Residue replacements in a minibinder against a Bacteroides HU protein

The target is an HU family DNA-binding protein from Bacteroides.

Target sequence: MNKYELISGIAKHSGLTHNQVRKCLTGLLKVIKETLINEEKISIRGLGTFRLEETKVRKGYNIQTGQTVDISSRKIVRFRMSSWLLDLKRLF

Starting minibinder sequence: SNILEELGKYSLDELLEIAREVFEEVDNADLGEGAVAIIAMAAVDAGKVKTRKEQVEFMKELFELYEEELERYEELEAEAAAENQ

Co-folded model of the target and the binder:
Amino acid sequence: MNKYELISGIAKHSGLTHNQVRKCLTGLLKVIKETLINEEKISIRGLGTFRLEETKVRKGYNIQTGQTVDISSRKIVRFRMSSWLLDLKRLF
Amino acid sequence: SNILEELGKYSLDELLEIAREVFEEVDNADLGEGAVAIIAMAAVDAGKVKTRKEQVEFMKELFELYEEELERYEELEAEAAAENQ
């Protein structure tokens, strides 16, 4: 086996493997986001907690109609890192 | 198999490359920080960073890559907030 054959074999294996794992991790994050719609909270031991948070509902005033209107809340993803990860982060 | 086991098959340098690509694809800062946590945990569980010093150094590298994307995440959040008003 010459050096060009070895380099080609290594590149082929490495390239396919990286792309598959990247897609798996990105896909997991999308599933977490979709799951939160129904579960509102996903806790993963050692990692942390994903949750949906709602912005506060507040009153607005419509000058043209003279009536109050509700400005609806929206849901956003929040992540709270586990304590052991936070401890590592504090050291740098 | 689960994602932590799959990530644990890679070298630290490969994990950093995967992290960079994931941070570029994620559109929310909290999901990006979640990816930092997942990748850090995978490296620890696989025994690739054993001492506290090694764990801190690797997590620091992950956060540096993540921080390169923070401005983009903030811009995306600002655009989403404007569209909902």

All structures here are computed models, and the binding outcomes are predictions drawn from them, not measurements.

The first candidate carries Tyr10Lys. In a binder loop, Tyr10 rests against target His18 and Val21 and hydrogen-bonds to the backbone of Thr17. Predicted affinity falls sharply from that of the starting design, which remains the incumbent, the best design so far. No reliable binding arrangement emerges. A flexible, charged lysine probably covers this partly nonpolar patch poorly.

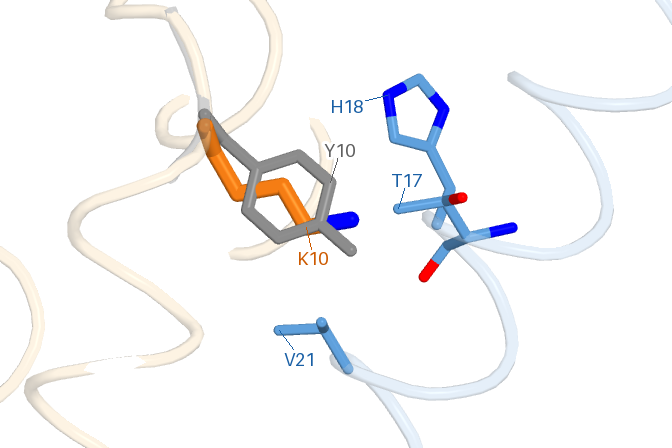
Tyr10Lys overlaid on the incumbent's pose, with the old side chain gray, the new one orange and target Thr17, His18 and Val21 blue. In every panel, a dashed line is a polar contact in that particular model; a bond that most other predictions lack is treated as absent in the text.

Next comes Glu14Gln/Glu33Asp/Met59Leu/Lys60Phe. Binder Glu14 grazes target His18, while Glu33 meets target Phe79 and Met81 and forms a salt bridge with Lys89. Binder Met59 lies among target Met81, Leu85, Leu88 and Phe92, the last also touched by binder Lys60. The candidate is far inferior by the score and cannot be placed with confidence. Shorter side chains at 33 and 59 may miss their partners, but no replacement is isolated.

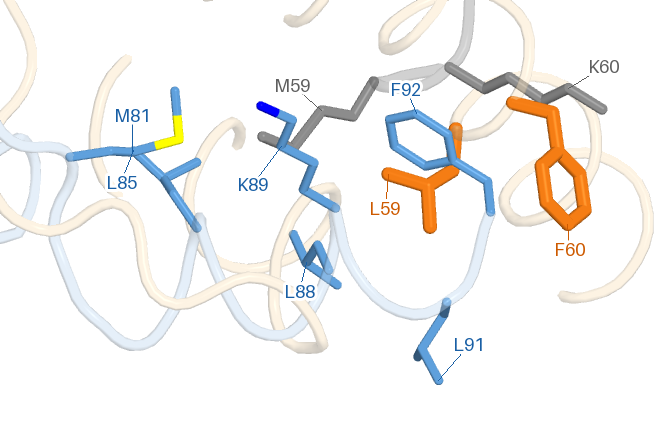
Met59Leu and Lys60Phe overlaid on the incumbent's pose, near target Met81, Leu85, Leu88 and Phe92.

Val44Thr changes a residue in the binder's third helix that leans on target Trp84. Predicted binding is much weaker, and the pose is uncertain. Threonine is about the size of valine, so the likely cost is a polar hydroxyl where a methyl suited the nonpolar surroundings.

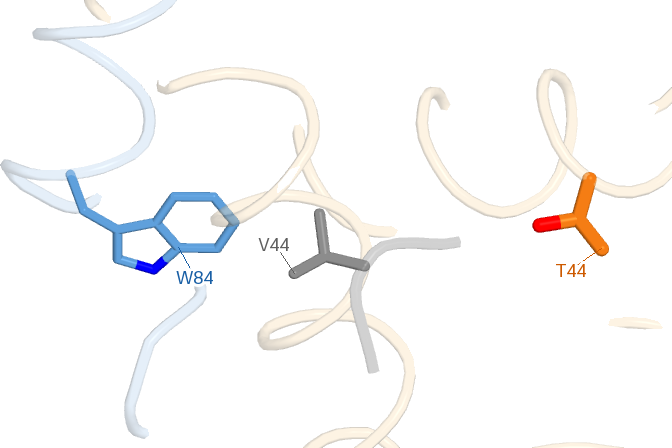
Val44Thr overlaid on the incumbent's pose, beside target Trp84.

One turn away, Ala40Tyr enlarges a residue that only brushes target Leu85. Predicted affinity is far lower, with no dependable complex to inspect. The ring may not fit among these particular neighbors, or its hydroxyl may be buried without a partner.

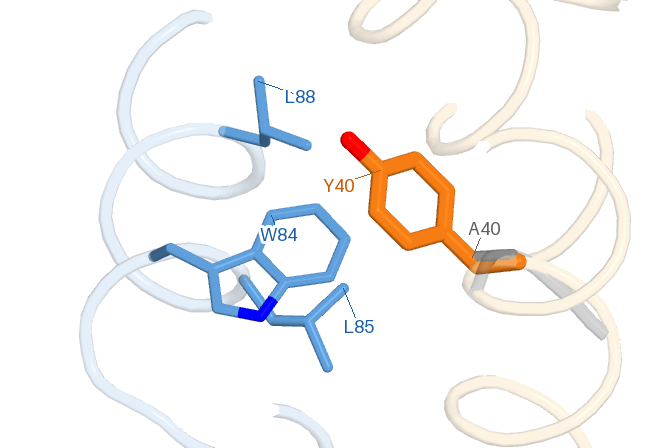
Ala40Tyr overlaid on the incumbent's pose, near target Trp84, Leu85 and Leu88.

Val22Ser/Ala40Ser alters the same alanine along with a second-helix valine that sits against target Leu25. This pair is far inferior by the score and leaves the binder's placement unresolved. Losing valine's nonpolar surface is a plausible cause, though either serine could be responsible.

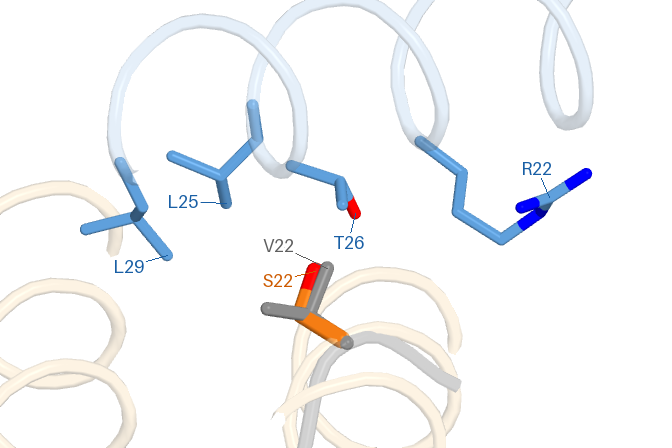
Val22Ser overlaid on the incumbent's pose, near target Arg22, Leu25, Thr26 and Leu29.

Phe63Tyr/Ala81Glu lies in the binder's fourth helix, where Phe63 contacts target Met81, Lys89 and Phe92, and Ala81 just reaches target Arg74. Predicted affinity rises, and this becomes the incumbent. Tyr63 keeps target Lys89 and Phe92 but leaves Met81, while Glu81 still only skims target Arg74. A more polar ring edge near lysine, or a negative charge near arginine, might help, but the contacts do not settle it.

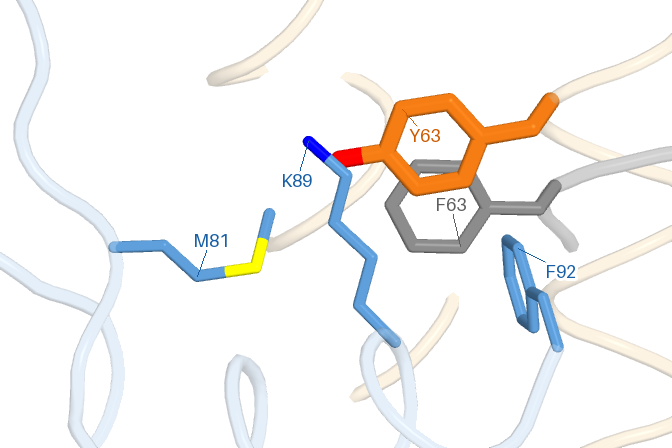
Phe63Tyr with target Met81, Lys89 and Phe92.

Tyr63Met then removes that ring from beside target Lys89 and Phe92. Predicted binding is weaker, so tyrosine stays. Met63 touches the same partners, binder Ala37 gains target Met81, and binder Met59 trades target Met81 for Lys89. A rigid aromatic face probably fits here better than a flexible chain.

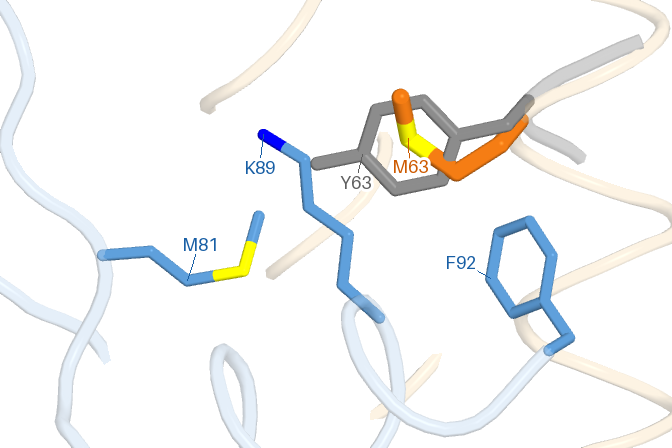
Tyr63Met with target Met81, Lys89 and Phe92.

In Gly34Ala/Ala40Phe/Lys53Glu/Met59Phe, the outgoing Gly34 lightly touches target Leu47, Phe50 and Phe79, and Ala40 grazes target Leu85. Binder Lys53 has no consistent partner, whereas Met59 meets target Met81, Leu85, Leu88 and Phe92. The candidate is superior by the score, and all four replacements are carried forward.

Ala34 now fits against target Phe50 and Phe79, Phe40 spans target Trp84, Leu85 and Leu88, and Phe59 adds target Lys89. Glu53 stays off the interface. Nearby contacts shift, with binder Val44 losing target Trp84 and binder Tyr63 gaining target Met81. Fuller hydrophobic packing is the likely benefit, though no single replacement can claim it. Position 40 evidently can hold a ring, so the earlier tyrosine result may reflect its hydroxyl or its different neighbors.

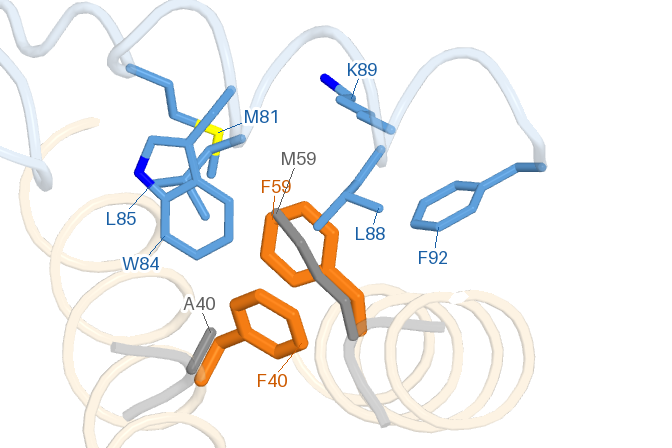
Met59Phe and Ala40Phe with target Met81, Trp84, Leu85, Leu88, Lys89 and Phe92.

Val36Ala trims a third-helix residue that has no lasting contact with the target. Predicted affinity is higher, making this the new incumbent. Ala36 has no steady partner either, but binder Val44 regains target Trp84. Meanwhile, binder Glu33 loses its salt bridge to target Lys89, and binder Val56 and Phe59 leave target Phe92 and Leu88, respectively. These shifts do not explain the gain; perhaps the smaller side chain lets the helices settle differently.

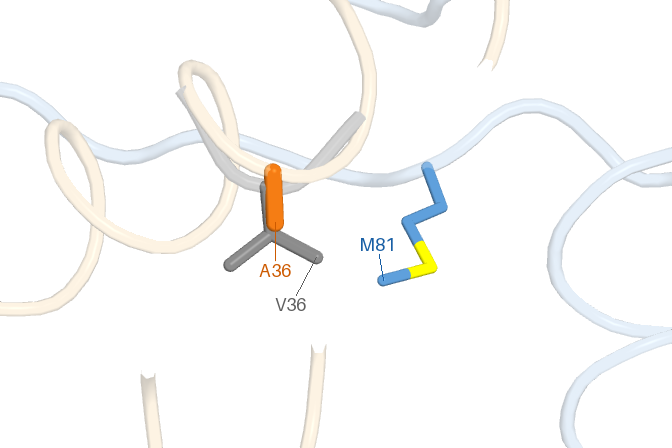
Val36Ala with target Met81.

The next candidate is Glu6Ile/Tyr10Met/Asp13Glu/Tyr63Met. Binder Glu6 touches target Leu16, and Tyr10 covers target His18 and Val21 while hydrogen-bonding to the backbone from Leu16 to His18. Binder Asp13 has no regular partner, and Tyr63 meets target Met81, Lys89 and Phe92. Predicted affinity is essentially unchanged, and the incumbent stays. Ile6 adds target Val21, Met10 keeps only that valine, Glu13 remains unengaged, and Met63 loses target Lys89. New packing, including binder Ile3 on target Leu28, may offset the lost hydrogen bonds.

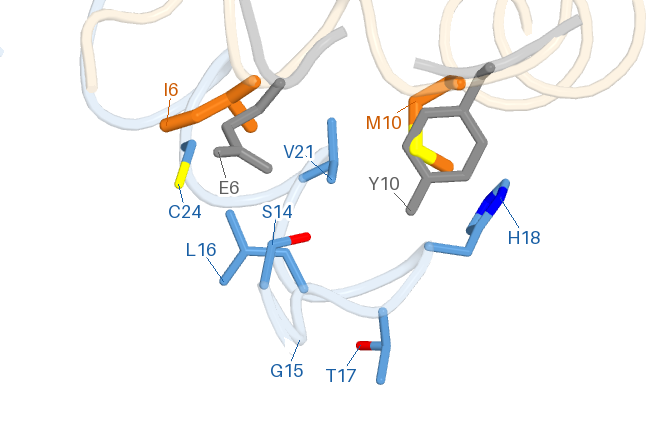
Glu6Ile and Tyr10Met with target Leu16, Thr17, His18 and Val21.

Leu31Val/Arg52Tyr/Ala80Val/Glu81Asp involves separate patches. Binder Leu31 contacts target Leu29 and Val77, and Arg52 lies along target Leu88 and Leu91. Binder Ala80 and Glu81 graze target Arg74, with Glu81 also near target Thr55. Predicted binding is much weaker. Yet Val31 and Tyr52 keep the old partners, Val80 presses on target Arg74, and Asp81 forms a salt bridge with it. Binder Met41 does lose target Trp84, which may matter, but the contacts explain so large a drop poorly.

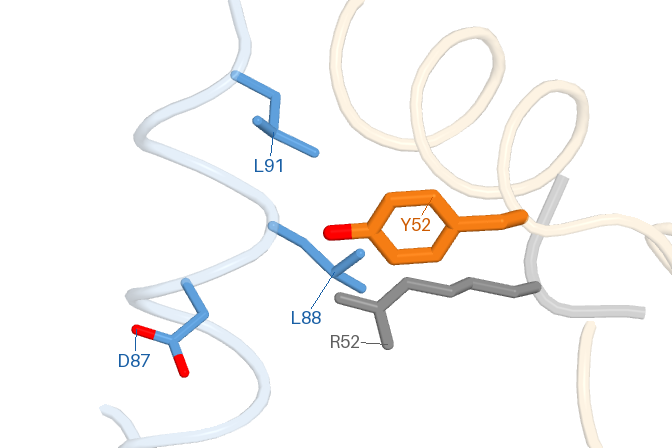
Arg52Tyr with target Asp87, Leu88 and Leu91.

Glu6Ile/Ile18Leu replaces residues touching target Leu16 and His18, respectively. The candidate is about level by the score and is not retained. Ile6 again adds target Val21, and Leu18 adds target Arg22, but binder Tyr10 loses its hydrogen bonds to the backbone of target Thr17 and His18. Gains and losses may cancel.

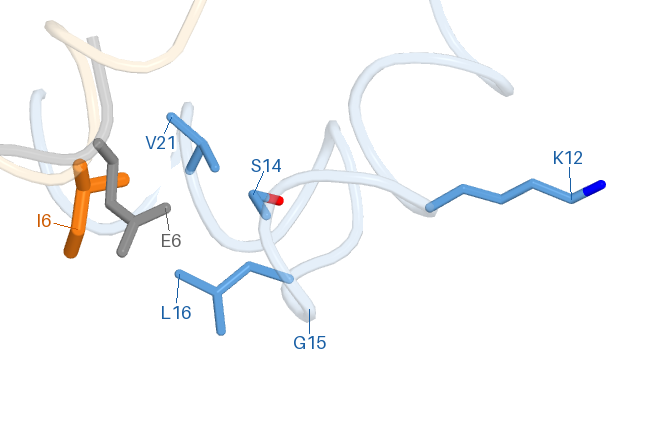
Glu6Ile with target Ser14, Gly15, Leu16 and Val21.

Ile39Thr puts a smaller, more polar residue where isoleucine meets target Leu25. Predicted affinity holds about steady, and the incumbent keeps isoleucine. Thr39 scarcely reaches the leucine, suggesting that this contact is dispensable, perhaps because binder Ile3, Val22 and Ile38 also cover it.

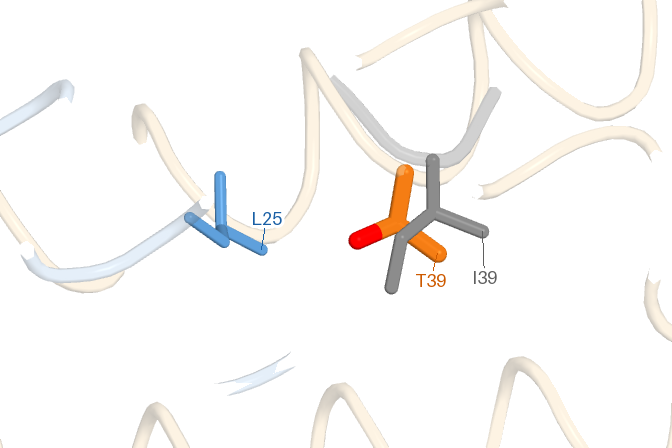
Ile39Thr with target Leu25.

Lys60Met/Glu81Ile removes two charges, from a lysine resting on target Phe92 and a glutamate at the fringe of target Thr55 and Arg74. Predicted affinity falls steeply, and no trustworthy pose results. These positions may be exposed enough to prefer charged residues, although their effects cannot be separated.

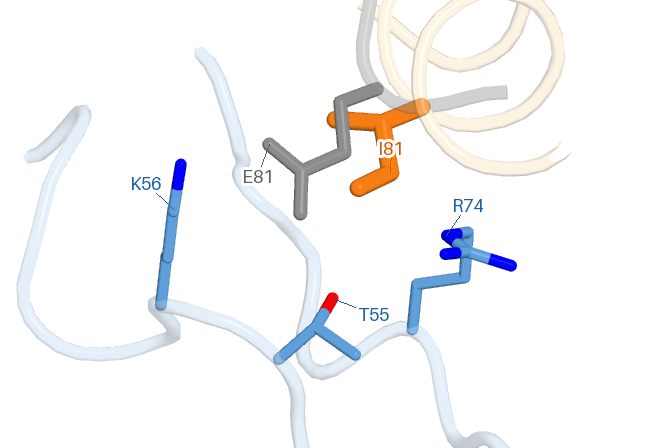
Glu81Ile overlaid on the incumbent's pose, near target Thr55, Lys56 and Arg74.

Tyr10Asn/Val56Trp/Phe59Ile/Tyr63Phe changes the loop contact with target residues 16 to 18 and Val21, together with part of the fourth helix. There, binder Val56 touches target Leu88 and Leu91, while binder Phe59 and Tyr63 together cover target Met81, Leu85, Lys89 and Phe92. By the score, the candidate is far inferior, and its placement is uncertain. Asparagine may offer too little nonpolar surface, tryptophan may crowd its site, or isoleucine may leave a gap.

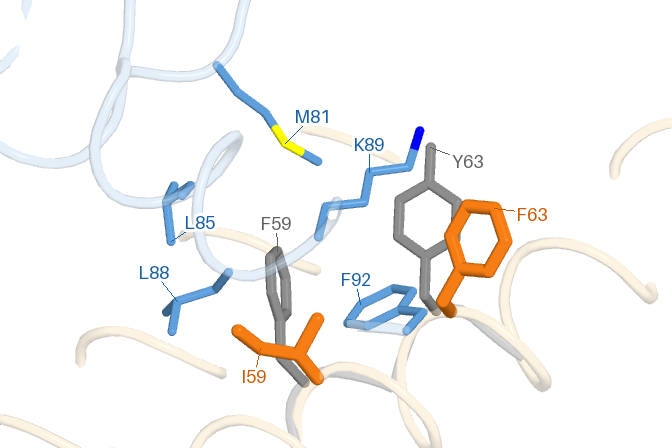
Phe59Ile and Tyr63Phe overlaid on the incumbent's pose, near target Met81, Leu85, Lys89 and Phe92.

Glu33His exchanges a third-helix glutamate lying against target Phe79 and Met81. Predicted affinity is much lower. His33 retains both partners, although binder Val44 loses target Trp84. The contacts alone do not account for this; glutamate's flexibility or its negative charge near a basic target surface may matter even without a salt bridge.

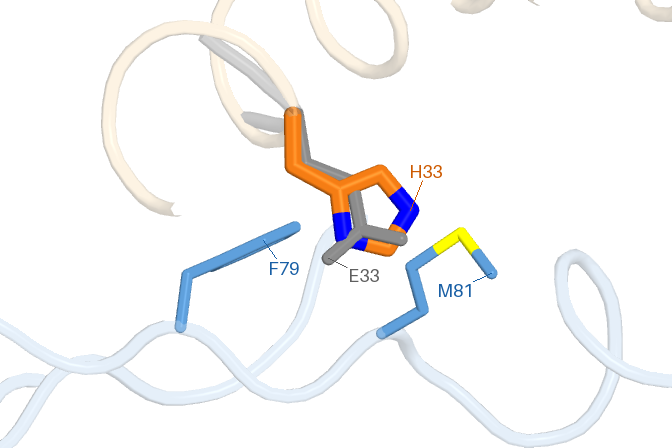
Glu33His with target Phe79 and Met81.

In Ile18Ser/Val56Met/Phe59Ile/Asn84Asp, the outgoing Ile18 touches target His18, and Val56 meets target Leu88 and Leu91. Binder Phe59 covers target Met81, Leu85 and Phe92, and binder Asn84 brushes target Arg74. Predicted binding is far weaker, with no convincing arrangement of the complex, so the incumbent stands. Phe59Ile again accompanies a large loss, which suggests that the ring matters without isolating its effect.

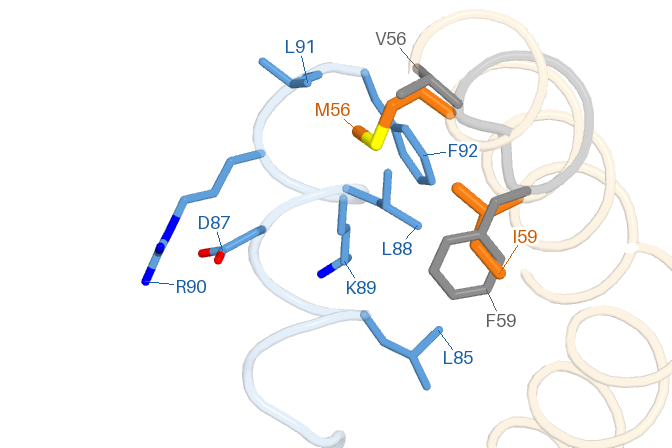
Phe59Ile and Val56Met overlaid on the incumbent's pose, near target Leu85, Leu88, Leu91 and Phe92.

The best design overall carries Gly34Ala/Val36Ala/Ala40Phe/Lys53Glu/Met59Phe/Phe63Tyr/Ala81Glu. Its predicted affinity is far higher than the starting design's, and its interface is modeled with confidence.

Final sequence: SNILEELGKYSLDELLEIAREVFEEVDNADLGEAAAAIIFMAAVDAGKVKTREEQVEFFKELYELYEEELERYEELEAEAEAENQ

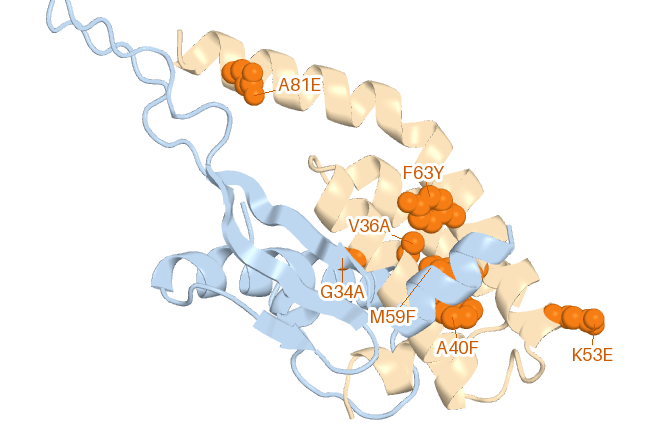
The whole final complex, with the target pale blue, the binder pale orange and side chains that differ from the start as orange spheres.

The predictions favor broad hydrophobic coverage of target Met81, Trp84, Leu85, Leu88, Leu91 and Phe92. The binder supplies it through aromatic rings at 40, 59 and 63, supported by Met41, Val44 and Val56. Small alanines suit binder position 34, against target Phe50 and Phe79, and position 36, off the interface. Of the retained replacements, only Val36Ala shows its benefit alone.

Around target Val21 and Leu25, the favored design uses nonpolar binder residues at 3, 7, 22 and 38, with Tyr10 adding packing and hydrogen bonds to the target backbone. Methionine at 10 is tolerated alongside other replacements, as is threonine alone at 39. Acidic residues complete the modeled interface: binder Glu21 and Glu25 pair with target Arg22, Asp30 with target Arg78, and Glu77 with target Arg74, though these binder positions go untested.

The predictions also favor keeping binder Glu33, and they disfavor lysine at 10, histidine at 33, threonine at 44 and, as lone replacements, tyrosine at 40 and methionine at 63. More tentatively, they argue against serine at 22, isoleucine at 59 and removing the charges at 60 and 81 together.